The target was a protein from Burkholderia containing a surface-adhesin protein E-like domain. The site lay across a set of its strands, with adjoining loops and a helix, and mixed hydrophobic side chains with polar and acidic ones.

Target sequence: MAVAASPDVQILVDAGSVTKGSRGVIYVWTKTRYASPQTATGIEYAADMTRFALDCAGARYGITGGQFLNAQGKVLRQFDEPAAELEPIPVVSNIDAVARTVCTVDSGTWRGK

Starting nanobody (VHH): QVQLVESGGGSVQAGGSLRLSCAASGSISSLKTLAWFRQAPGKGREGVAVIAVGIFYGDAVKGRFTISQDNAKNTLYLQMNSLKPEDTAMYYCAAQRQPPIMNPLGDLPIYRYWGQGTQVTVSS

Computed backbone of the complex, before any changes:
């Protein structure tokens, strides 16, 4: 599900990746595709995957993991932050767009499990 | 909370160098993402460099600018070499507590803390 796009960047929510944790926290993976190759500390990547922890009721988020991928989808680097502290979702941000998509589906008409 | 204050801006001839500093009032080590942004007159704010899980550079500055940090001095730096008139802008220090993945050079609202900016002017 595309939730943000520009000429340089497309952000997609993987609705099938949504899981529920304790205390109403929701986990979801997103994918960012870049129009041009990106460079980070000795790697060249074409996409990243970001795992969010979302508190829909409290409008809070955390980033609990991520991956950098080449154009063929190979993971070049990854990290985990399982104890990420949640903080307020910035309005008019890509994270806000993700939360609006995921939390709206969960709160009203959620069809995925 | 965290306050960020930039310094080191000024005027320089094309081809010259400047080093920008960003002093943090809180512990810089608790901020998982540190960045420099810039805004030229009449343009939007754009990402210059980010330190986080990795180091990211905007295409216009790759090979010329170097971002670094000194946790003991609680300071973020931007070394700017081979300056061009197109680098003329107000330069901003920015930070947030989360690791950066989603478009760290372009998703400005994810940065919770911002400095007031320092002007860099590059003349021909």
């Amino acid at each position: 599900m595309a939730v943000a796009a520009s000429p340089d960047v497309q952000i997609l929510v993987d609705a099938g990746s949504v899981t529920k944790g304790s205390r109403g926290v929701i986990y979801v993976w997103t994918k960012t595709r870049y129009a041009s190759p990106q460079t980070a500390t000795g790697i060249e990547y074409a996409a990243d995957m970001t795992r969010f922890a979302l508190d829909c009721a409290g409008a809070r988020y955390g980033i609990t993991g991520g991956q950098f991928l080449n154009a063929q989808g190979k993971v070049l680097r990854q990290f985990d932050e399982p104890a990420a502290e949640l903080e307020p979702i910035p309005v008019v941000s890509n994270i806000d767009a993700v939360a609006r998509t995921v939390c709206t589906v969960d709160s009203g008409t959620w069809r995925g499990k | 909370q965290v306050q960020l204050v930039e310094s080191g801006g000024g005027s320089v001839q094309a081809g010259g160098s400047l080093r920008l500093s960003c002093a943090a009032s809180g512990s810089i080590s608790s901020l998982k993402t540190l960045a420099w942004f810039r805004q030229a007159p009449g343009k939007g704010r754009e990402g210059v460099a980010v330190i986080a899980v990795g180091i990211f550079y905007g295409d216009a500055v790759k090979g010329r600018f170097t971002i670094s940090q000194d946790n003991a001095k609680n300071t973020l730096y931007l070394q700017m070499n081979s300056l061009k008139p197109e680098d003329t802008a107000m330069y901003y220090c920015a930070a947030q507590r989360q690791p950066p993945i989603m478009n760290p050079l372009g998703d400005l609202p994810i940065y919770r803390y911002w400095g007031q900016g320092t002007q860099v002017t590059v003349s021909s």

All structures and effects here were predicted, and none was measured. Numbering ran sequentially along each chain. Substitutions were always in the binder, and the residues named as contact partners were always the target's. Each candidate was built on the best design so far, called the reference.

Candidate 1 carried R97E, D107E and I110V in CDR3. The binder's Arg97 had grazed Glu87, Asp107 had hydrogen-bonded to Asn94, and Ile110 had brushed Pro90 and Ile95. The set greatly weakened the predicted interaction. No reliable pose emerged; placing a negative charge beside Glu87 may have contributed.

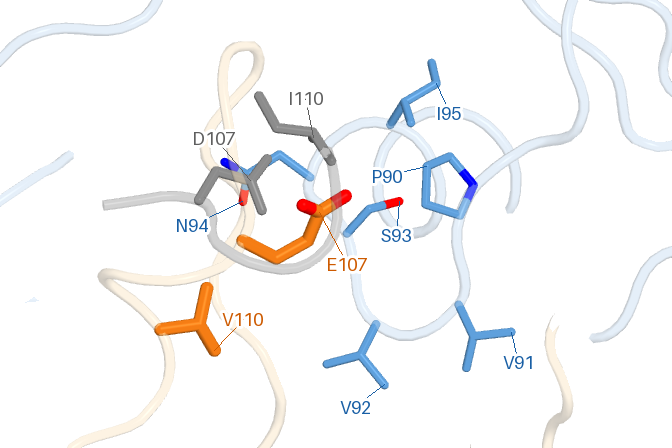
D107E and I110V near target Pro90, Asn94 and Ile95, with old side chains gray, new ones orange and target residues blue. These views use one predicted model apiece and draw its polar contacts as dashes; the description keeps to bonds found in a majority of the models.

Candidate 2 combined N103G and R112N. The binder's Asn103 had made a backbone hydrogen bond to Tyr34, and Arg112 a salt bridge with Glu87. This was likely a poorer binder than the reference. Its placement was uncertain, but asparagine could not have kept the salt bridge.

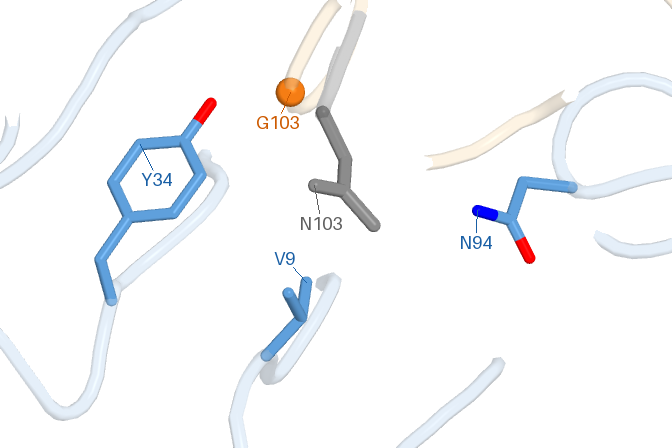
N103G near target Val9, Tyr34 and Asn94.

Candidate 3 introduced F56S, Q98L and P99F. In CDR2, Phe56 had rested on Ala40, Tyr45 and Phe68. In CDR3, Gln98 had hydrogen-bonded to Glu87 and the backbones of Ile63 and Glu85, while Pro99 lay against Ile63 and Phe79. Predicted affinity fell sharply, and no convincing complex formed. Leucine lacked the amide for those hydrogen bonds, one possible cause.

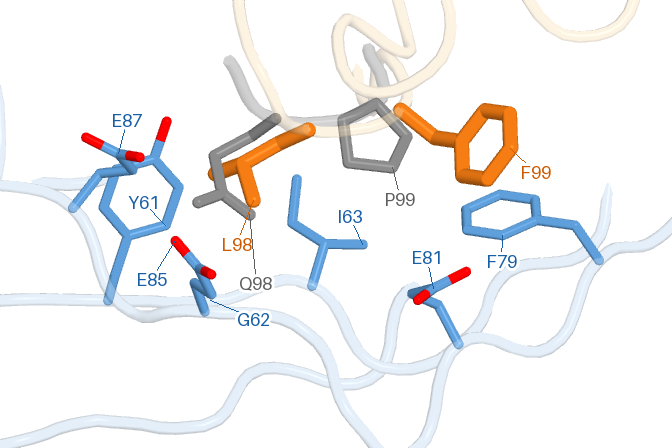
Q98L and P99F near target Ile63, Phe79 and Glu87.

Candidate 4 changed the same CDR3 pair with Q98W and P99I, and added M102D, where methionine had touched Ile11, Phe52 and Asn94. It was classed as strongly affinity-reducing in the prediction. The pose was unresolved, though a carboxylate seemed ill suited to that largely hydrophobic spot.

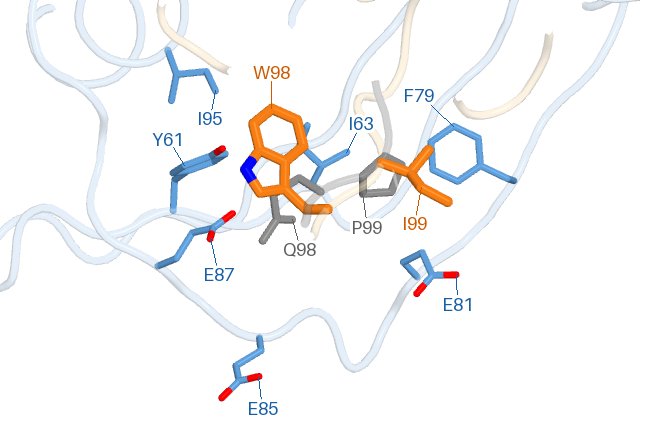
Q98W and P99I, laid onto the earlier pose, near target Ile63, Phe79 and Glu87.

Candidate 5 made F56Y, Q98N and D107S, altering the side chains that met Phe68, Glu87 and Asn94, respectively. With these made, binding would probably be severely compromised. No dependable pose was found; the shorter asparagine perhaps could not reach glutamine's partners.

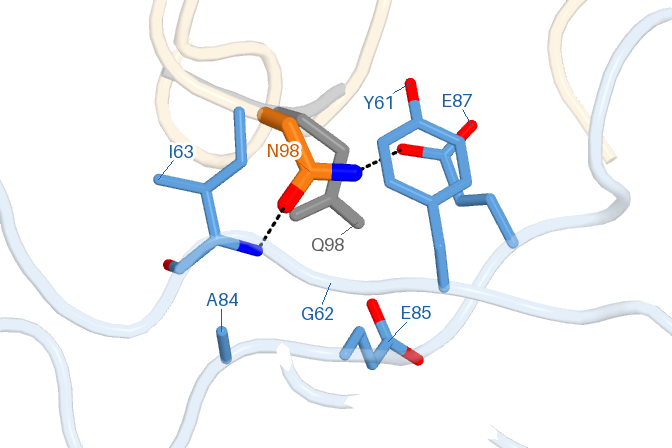
Q98N near target Ile63, Glu85 and Glu87.

Candidate 6 brought V53L, I55L and M102W. The binder's Val53 had touched Phe79, Ile55 had bonded through its backbone to Thr41, and Met102 had lain against Ile11, Phe52 and Asn94. Together they boosted predicted binding greatly, and this became the reference. Trp102 kept methionine's partners, added Thr32 and Ile95, and hydrogen-bonded to Thr32 and, through its backbone, Tyr45. Leu53 also reached Arg77, while Leu55 only skimmed Thr41. The broad indole plausibly filled its site better, although its contribution was not isolated.

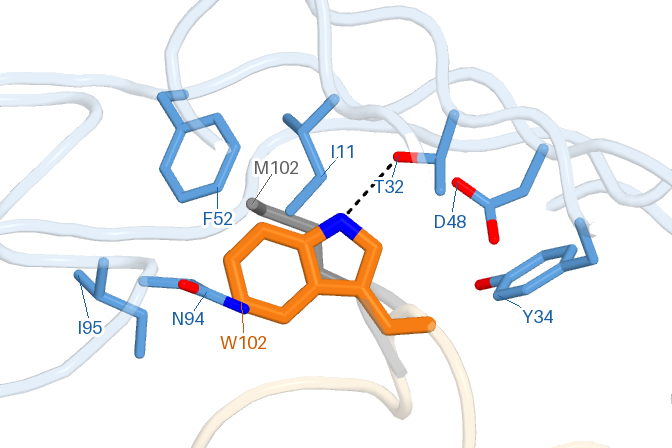
M102W near target Ile11, Thr32, Phe52 and Ile95.

Candidate 7 carried L53A, Q96P and W102M. The binder's Leu53 had leaned on Arg77 and Phe79, Gln96 had hydrogen-bonded to Tyr61, and Trp102 had spanned Ile11, Thr32, Phe52 and Ile95. The modelled interaction was much weaker. The pose shifted, Ala53 met only Phe68, Pro96 had no lasting partner, and Met102 lost Thr32 and Ile95. Reduced packing was a likely cause.

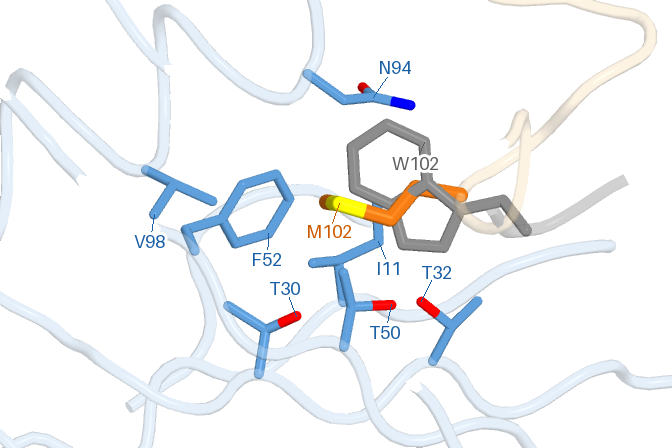
W102M near target Ile11, Thr32 and Phe52.

Candidate 8 combined G54K, R97G and I110A. The binder's Gly54 had grazed Arg77, Arg97 now formed a salt bridge with Glu87, and Ile110 had brushed Tyr61 and Ile95. This was likely a far poorer binder than the reference. Lys54 put a positive charge against Arg77, and Gly97 offered Glu87 only a backbone hydrogen bond, so the electrostatics probably suffered at both places.

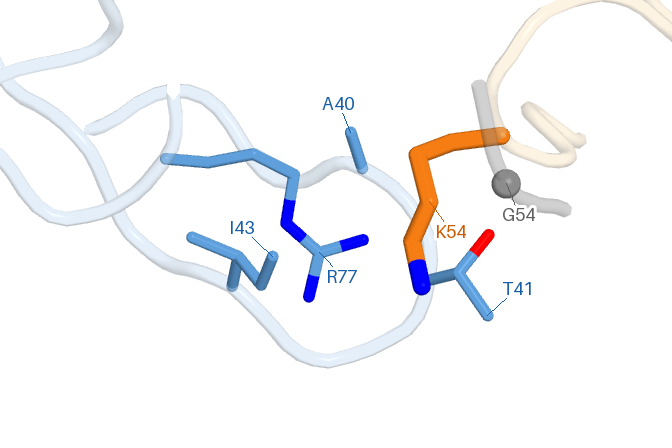
G54K near target Thr41, Ile43 and Arg77.

Candidate 9 paired F56K with I110L. The binder's Phe56 had rested on Ala40, and Ile110 had only skimmed Tyr61 and Ile95. Predicted affinity increased, and this became the reference. Lys56 made a backbone hydrogen bond to Arg77, and Leu110 settled against Ile95. The binder's Tyr57 and Leu105 also gained Arg77 and Ala40, respectively. Leucine's shape may have suited the helix better; no contact pointed to a role for lysine's charge.

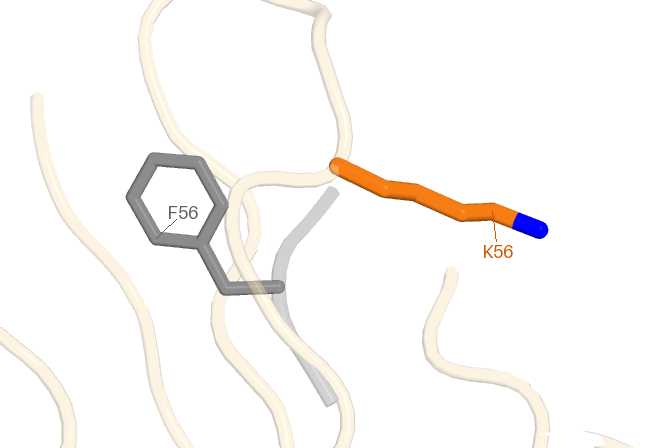
F56K, with the old binder laid onto the new pose and no target residue close enough to draw.

Candidate 10 applied L53A and W102M, where leucine had touched Phe79 and Glu81 and tryptophan still stretched from Ile11 to Ile95. The predicted class was affinity-reducing. The pose moved, Ala53 had no steady partner, and Met102 kept much of the packing but lost Thr32. Bulk at one or both positions therefore appeared to matter.

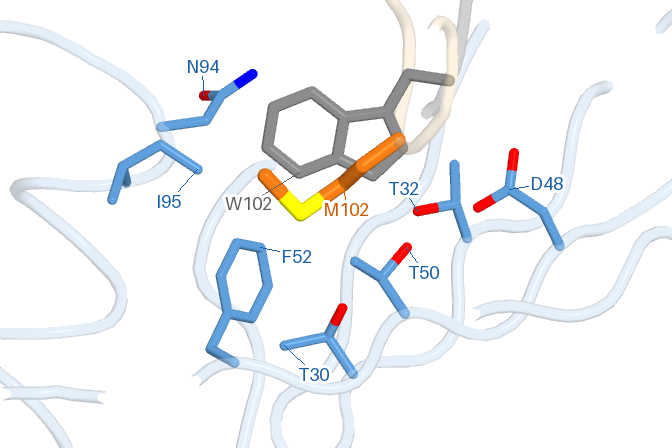
W102M near target Thr32, Phe52 and Ile95.

Candidate 11 introduced Y57R, Q98E and P109V. The binder's Tyr57 had lain on Phe68 and Arg77, Gln98 had held its hydrogen bonds around Glu87, and Pro109 had grazed Pro90 and Ser93. Binding would probably be badly impaired. No credible pose resulted, possibly because like charges would meet at both Arg77 and Glu87.

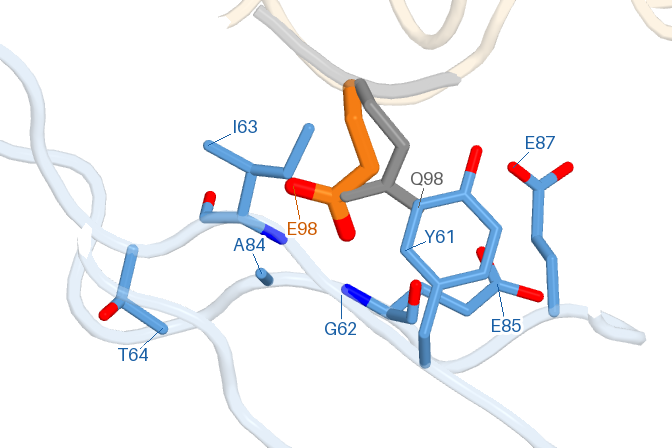
Q98E, laid onto the earlier pose, near target Ile63, Glu85 and Glu87.

Candidate 12 made L53Y and W102R, replacing the leucine on Phe79 and Glu81 and the tryptophan beside Ile11 and Phe52. The pair cut predicted binding steeply. In a shifted pose, Tyr53 kept Phe79 and hydrogen-bonded to Glu81, but Arg102 met only Tyr34 and Asn94. Its charge probably kept it off the hydrophobic patch.

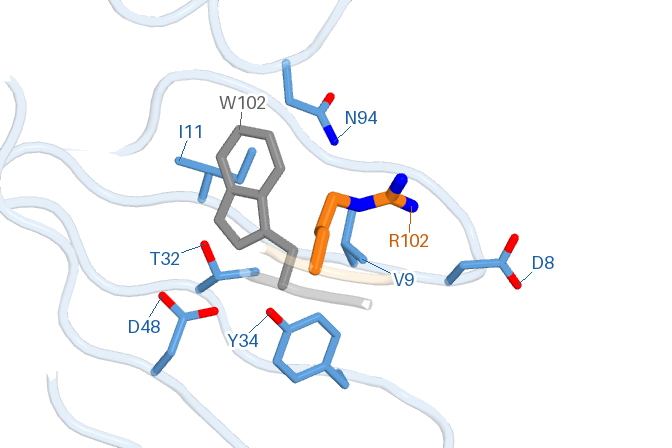
W102R near target Ile11, Tyr34 and Asn94.

Candidate 13 carried L53I, L105S and Y113G. The binder's Leu53 had touched Phe79 and Glu81, Leu105 had touched Ala40, and Tyr113 had brushed Glu87. The computed interaction weakened greatly. None of the new residues held a steady contact. Isoleucine, branching nearer the backbone, may have lacked leucine's reach.

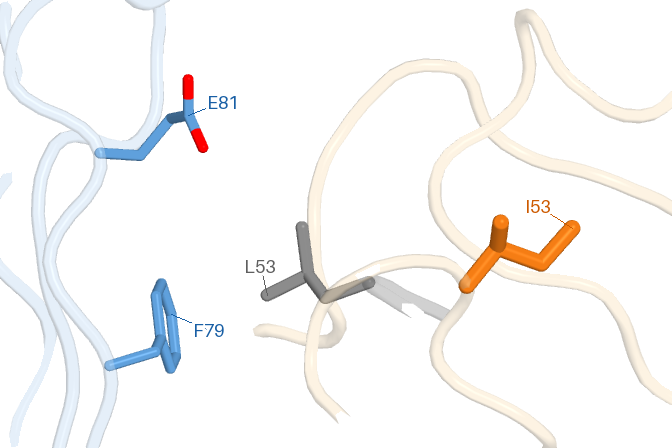
L53I near target Phe79 and Glu81.

Candidate 14 combined I101T, L105F and L110K. The binder's Ile101 had sat against Thr50, Phe52 and Ile63, Leu105 against Ala40, and Leu110 against Ile95. It was likely a weaker binder than the reference. Thr101 gained a hydrogen bond to Thr50 but lost Phe52, Phe105 found no stable partner, and Lys110 only grazed Pro90 and Ile95. The new bond apparently did not repay the lost packing.

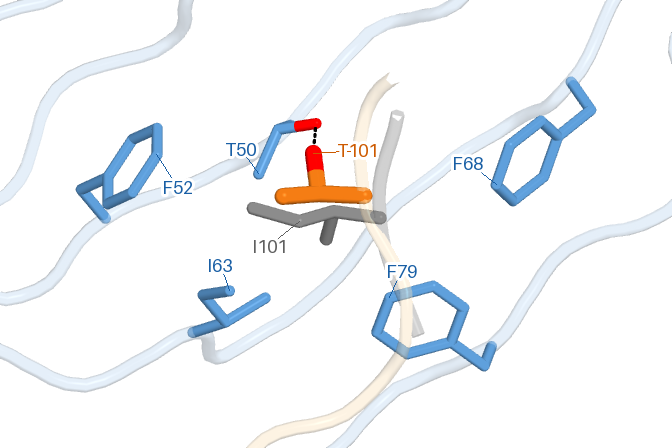
I101T near target Thr50, Phe52 and Ile63.

Candidate 15 brought Y57T, Q98I and I101Q. The binder's Tyr57 had covered Phe68 and Arg77, Gln98 had bonded to Ile63, Glu85 and Glu87, and Ile101 had touched Thr50, Phe52 and Ile63. Modelled affinity dropped far below the reference. The pose changed, with Thr57 bonding to the backbones of Thr39 and Ala40. Ile98 packed without hydrogen bonds, and Gln101 kept only Ile63, suggesting that polar and hydrophobic groups had been exchanged unfavorably.

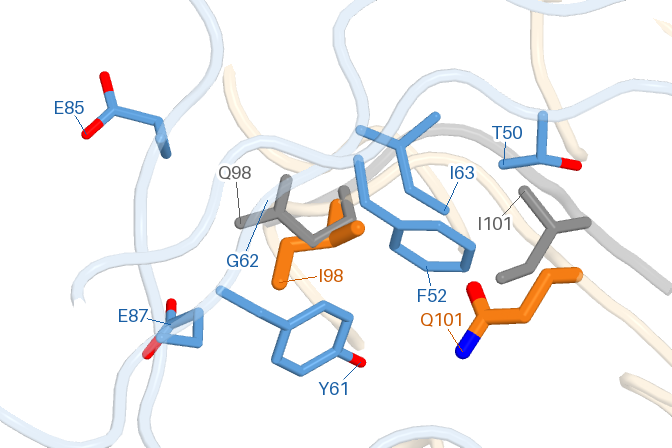
Q98I and I101Q near target Phe52, Ile63 and Glu87.

Candidate 16 introduced Y57G, P100N and D107E. The binder's Tyr57 had lain on Phe68 and Arg77, Pro100 had skimmed Phe68 and Phe79, and Asp107 by now had no steady partner. The set was predicted to be affinity-enhancing and became the reference. Gly57 made no lasting contact, Asn100 touched Ile63, and Glu107 hydrogen-bonded to Asn94. The pose shifted, bringing the backbones of the binder's Val50 and Ala52 into hydrogen bonds with Thr41, while its Lys32 lost a salt bridge with Glu81. Removing the tyrosine may have let CDR2 reseat. Glutamate's reach may also have helped, though D107E had been part of candidate 1 too, so context probably mattered.

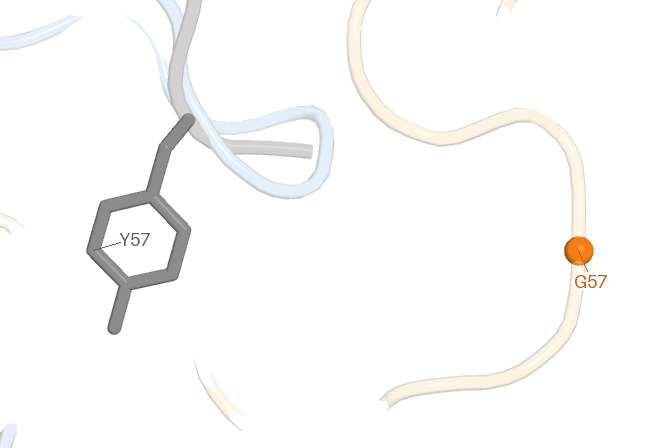
Y57G, with the old binder laid onto the new pose and no target residue near enough to draw.

Candidate 17 made N100W, W102Y and P109Y. The binder's Asn100 had touched Ile63, Trp102 had hydrogen-bonded to Thr30 and Thr32 amid broad packing, and Pro109 had rested on Pro90 and Ser93. Binding would probably be greatly compromised. Trp100 spread from Ala40 to Phe79, Tyr102 bonded to the backbones of Asn94 and Ile95 instead of the threonines, and Tyr109 met Val92. The added bulk may have displaced the binder, which lost its Val50 and Ala52 bonds to Thr41.

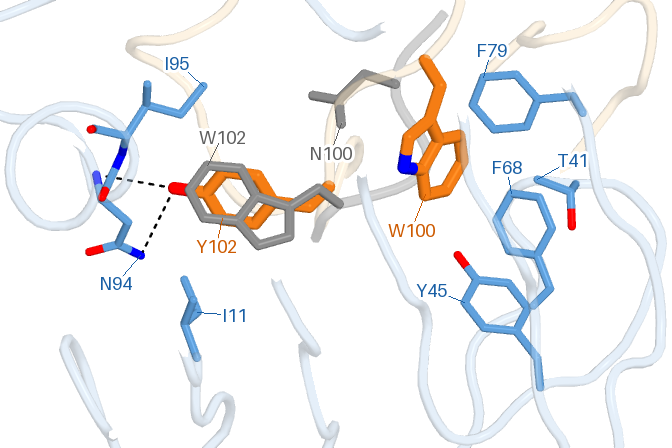
W102Y and N100W near target Ile11, Thr41, Phe68 and Asn94.

Candidate 18 paired R97Q with L110Y. The binder's Arg97 had grazed Glu87, and Leu110 had nestled among Tyr61, Pro90 and Ile95. The pair reduced predicted binding sharply. Gln97 hydrogen-bonded to Glu85, and Tyr110 to the backbones of Asn94 and Ile95, but it left Tyr61 and Pro90. The binder's Val50 and Ala52 again lost Thr41, which perhaps outweighed the new bonds.

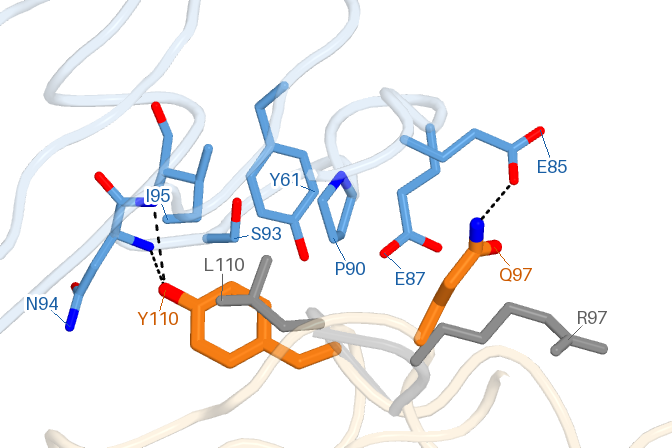
L110Y and R97Q near target Tyr61, Glu85, Pro90 and Ile95.

The best design was candidate 16, carrying V53L, I55L, F56K, Y57G, P100N, M102W, D107E and I110L. It had a confidently modelled interface and was predicted to bind far better than the start.

Final sequence: QVQLVESGGGSVQAGGSLRLSCAASGSISSLKTLAWFRQAPGKGREGVAVIALGLKGGDAVKGRFTISQDNAKNTLYLQMNSLKPEDTAMYYCAAQRQPNIWNPLGELPLYRYWGQGTQVTVSS

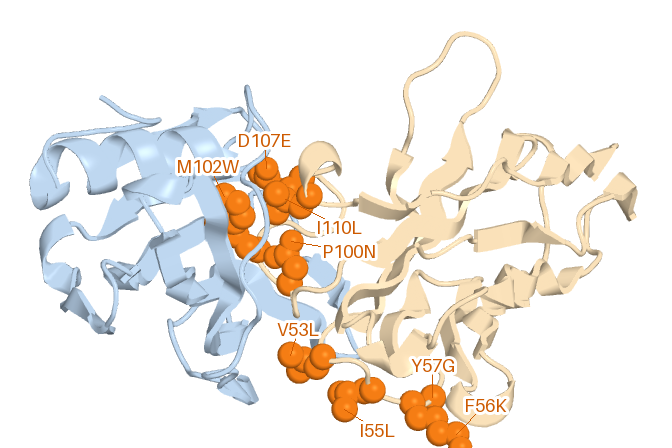
The final complex, with the target pale blue, the binder pale orange and side chains differing from the start as orange spheres.

Since substitutions always came in groups, preferences at single positions remained inferences. The predictions favored an interface carried mainly by CDR3. The binder's Trp102 supplied a large ring against Ile11, Phe52 and Ile95, with hydrogen bonds to Thr30 and Thr32. Its Gln98 supplied a neutral amide reaching Glu87 and the backbones of Ile63 and Glu85, and every candidate replacing it fared far worse. Aliphatic side chains suited binder positions 53 and 101, near Phe68 and Phe79, and 110, near Ile95, with leucine preferred at 53 and 110. The binder's Pro99 against Ile63, Glu107 at Asn94, Arg112 at Glu87 and CDR2 backbone at Thr41 rounded out the interface.

The predictions disfavored charged or smaller residues at binder position 102, polar ones at 101, and added aromatic bulk at 100, 109 and 110. They also argued against acids facing the target's Glu87 and basic side chains facing its Arg77.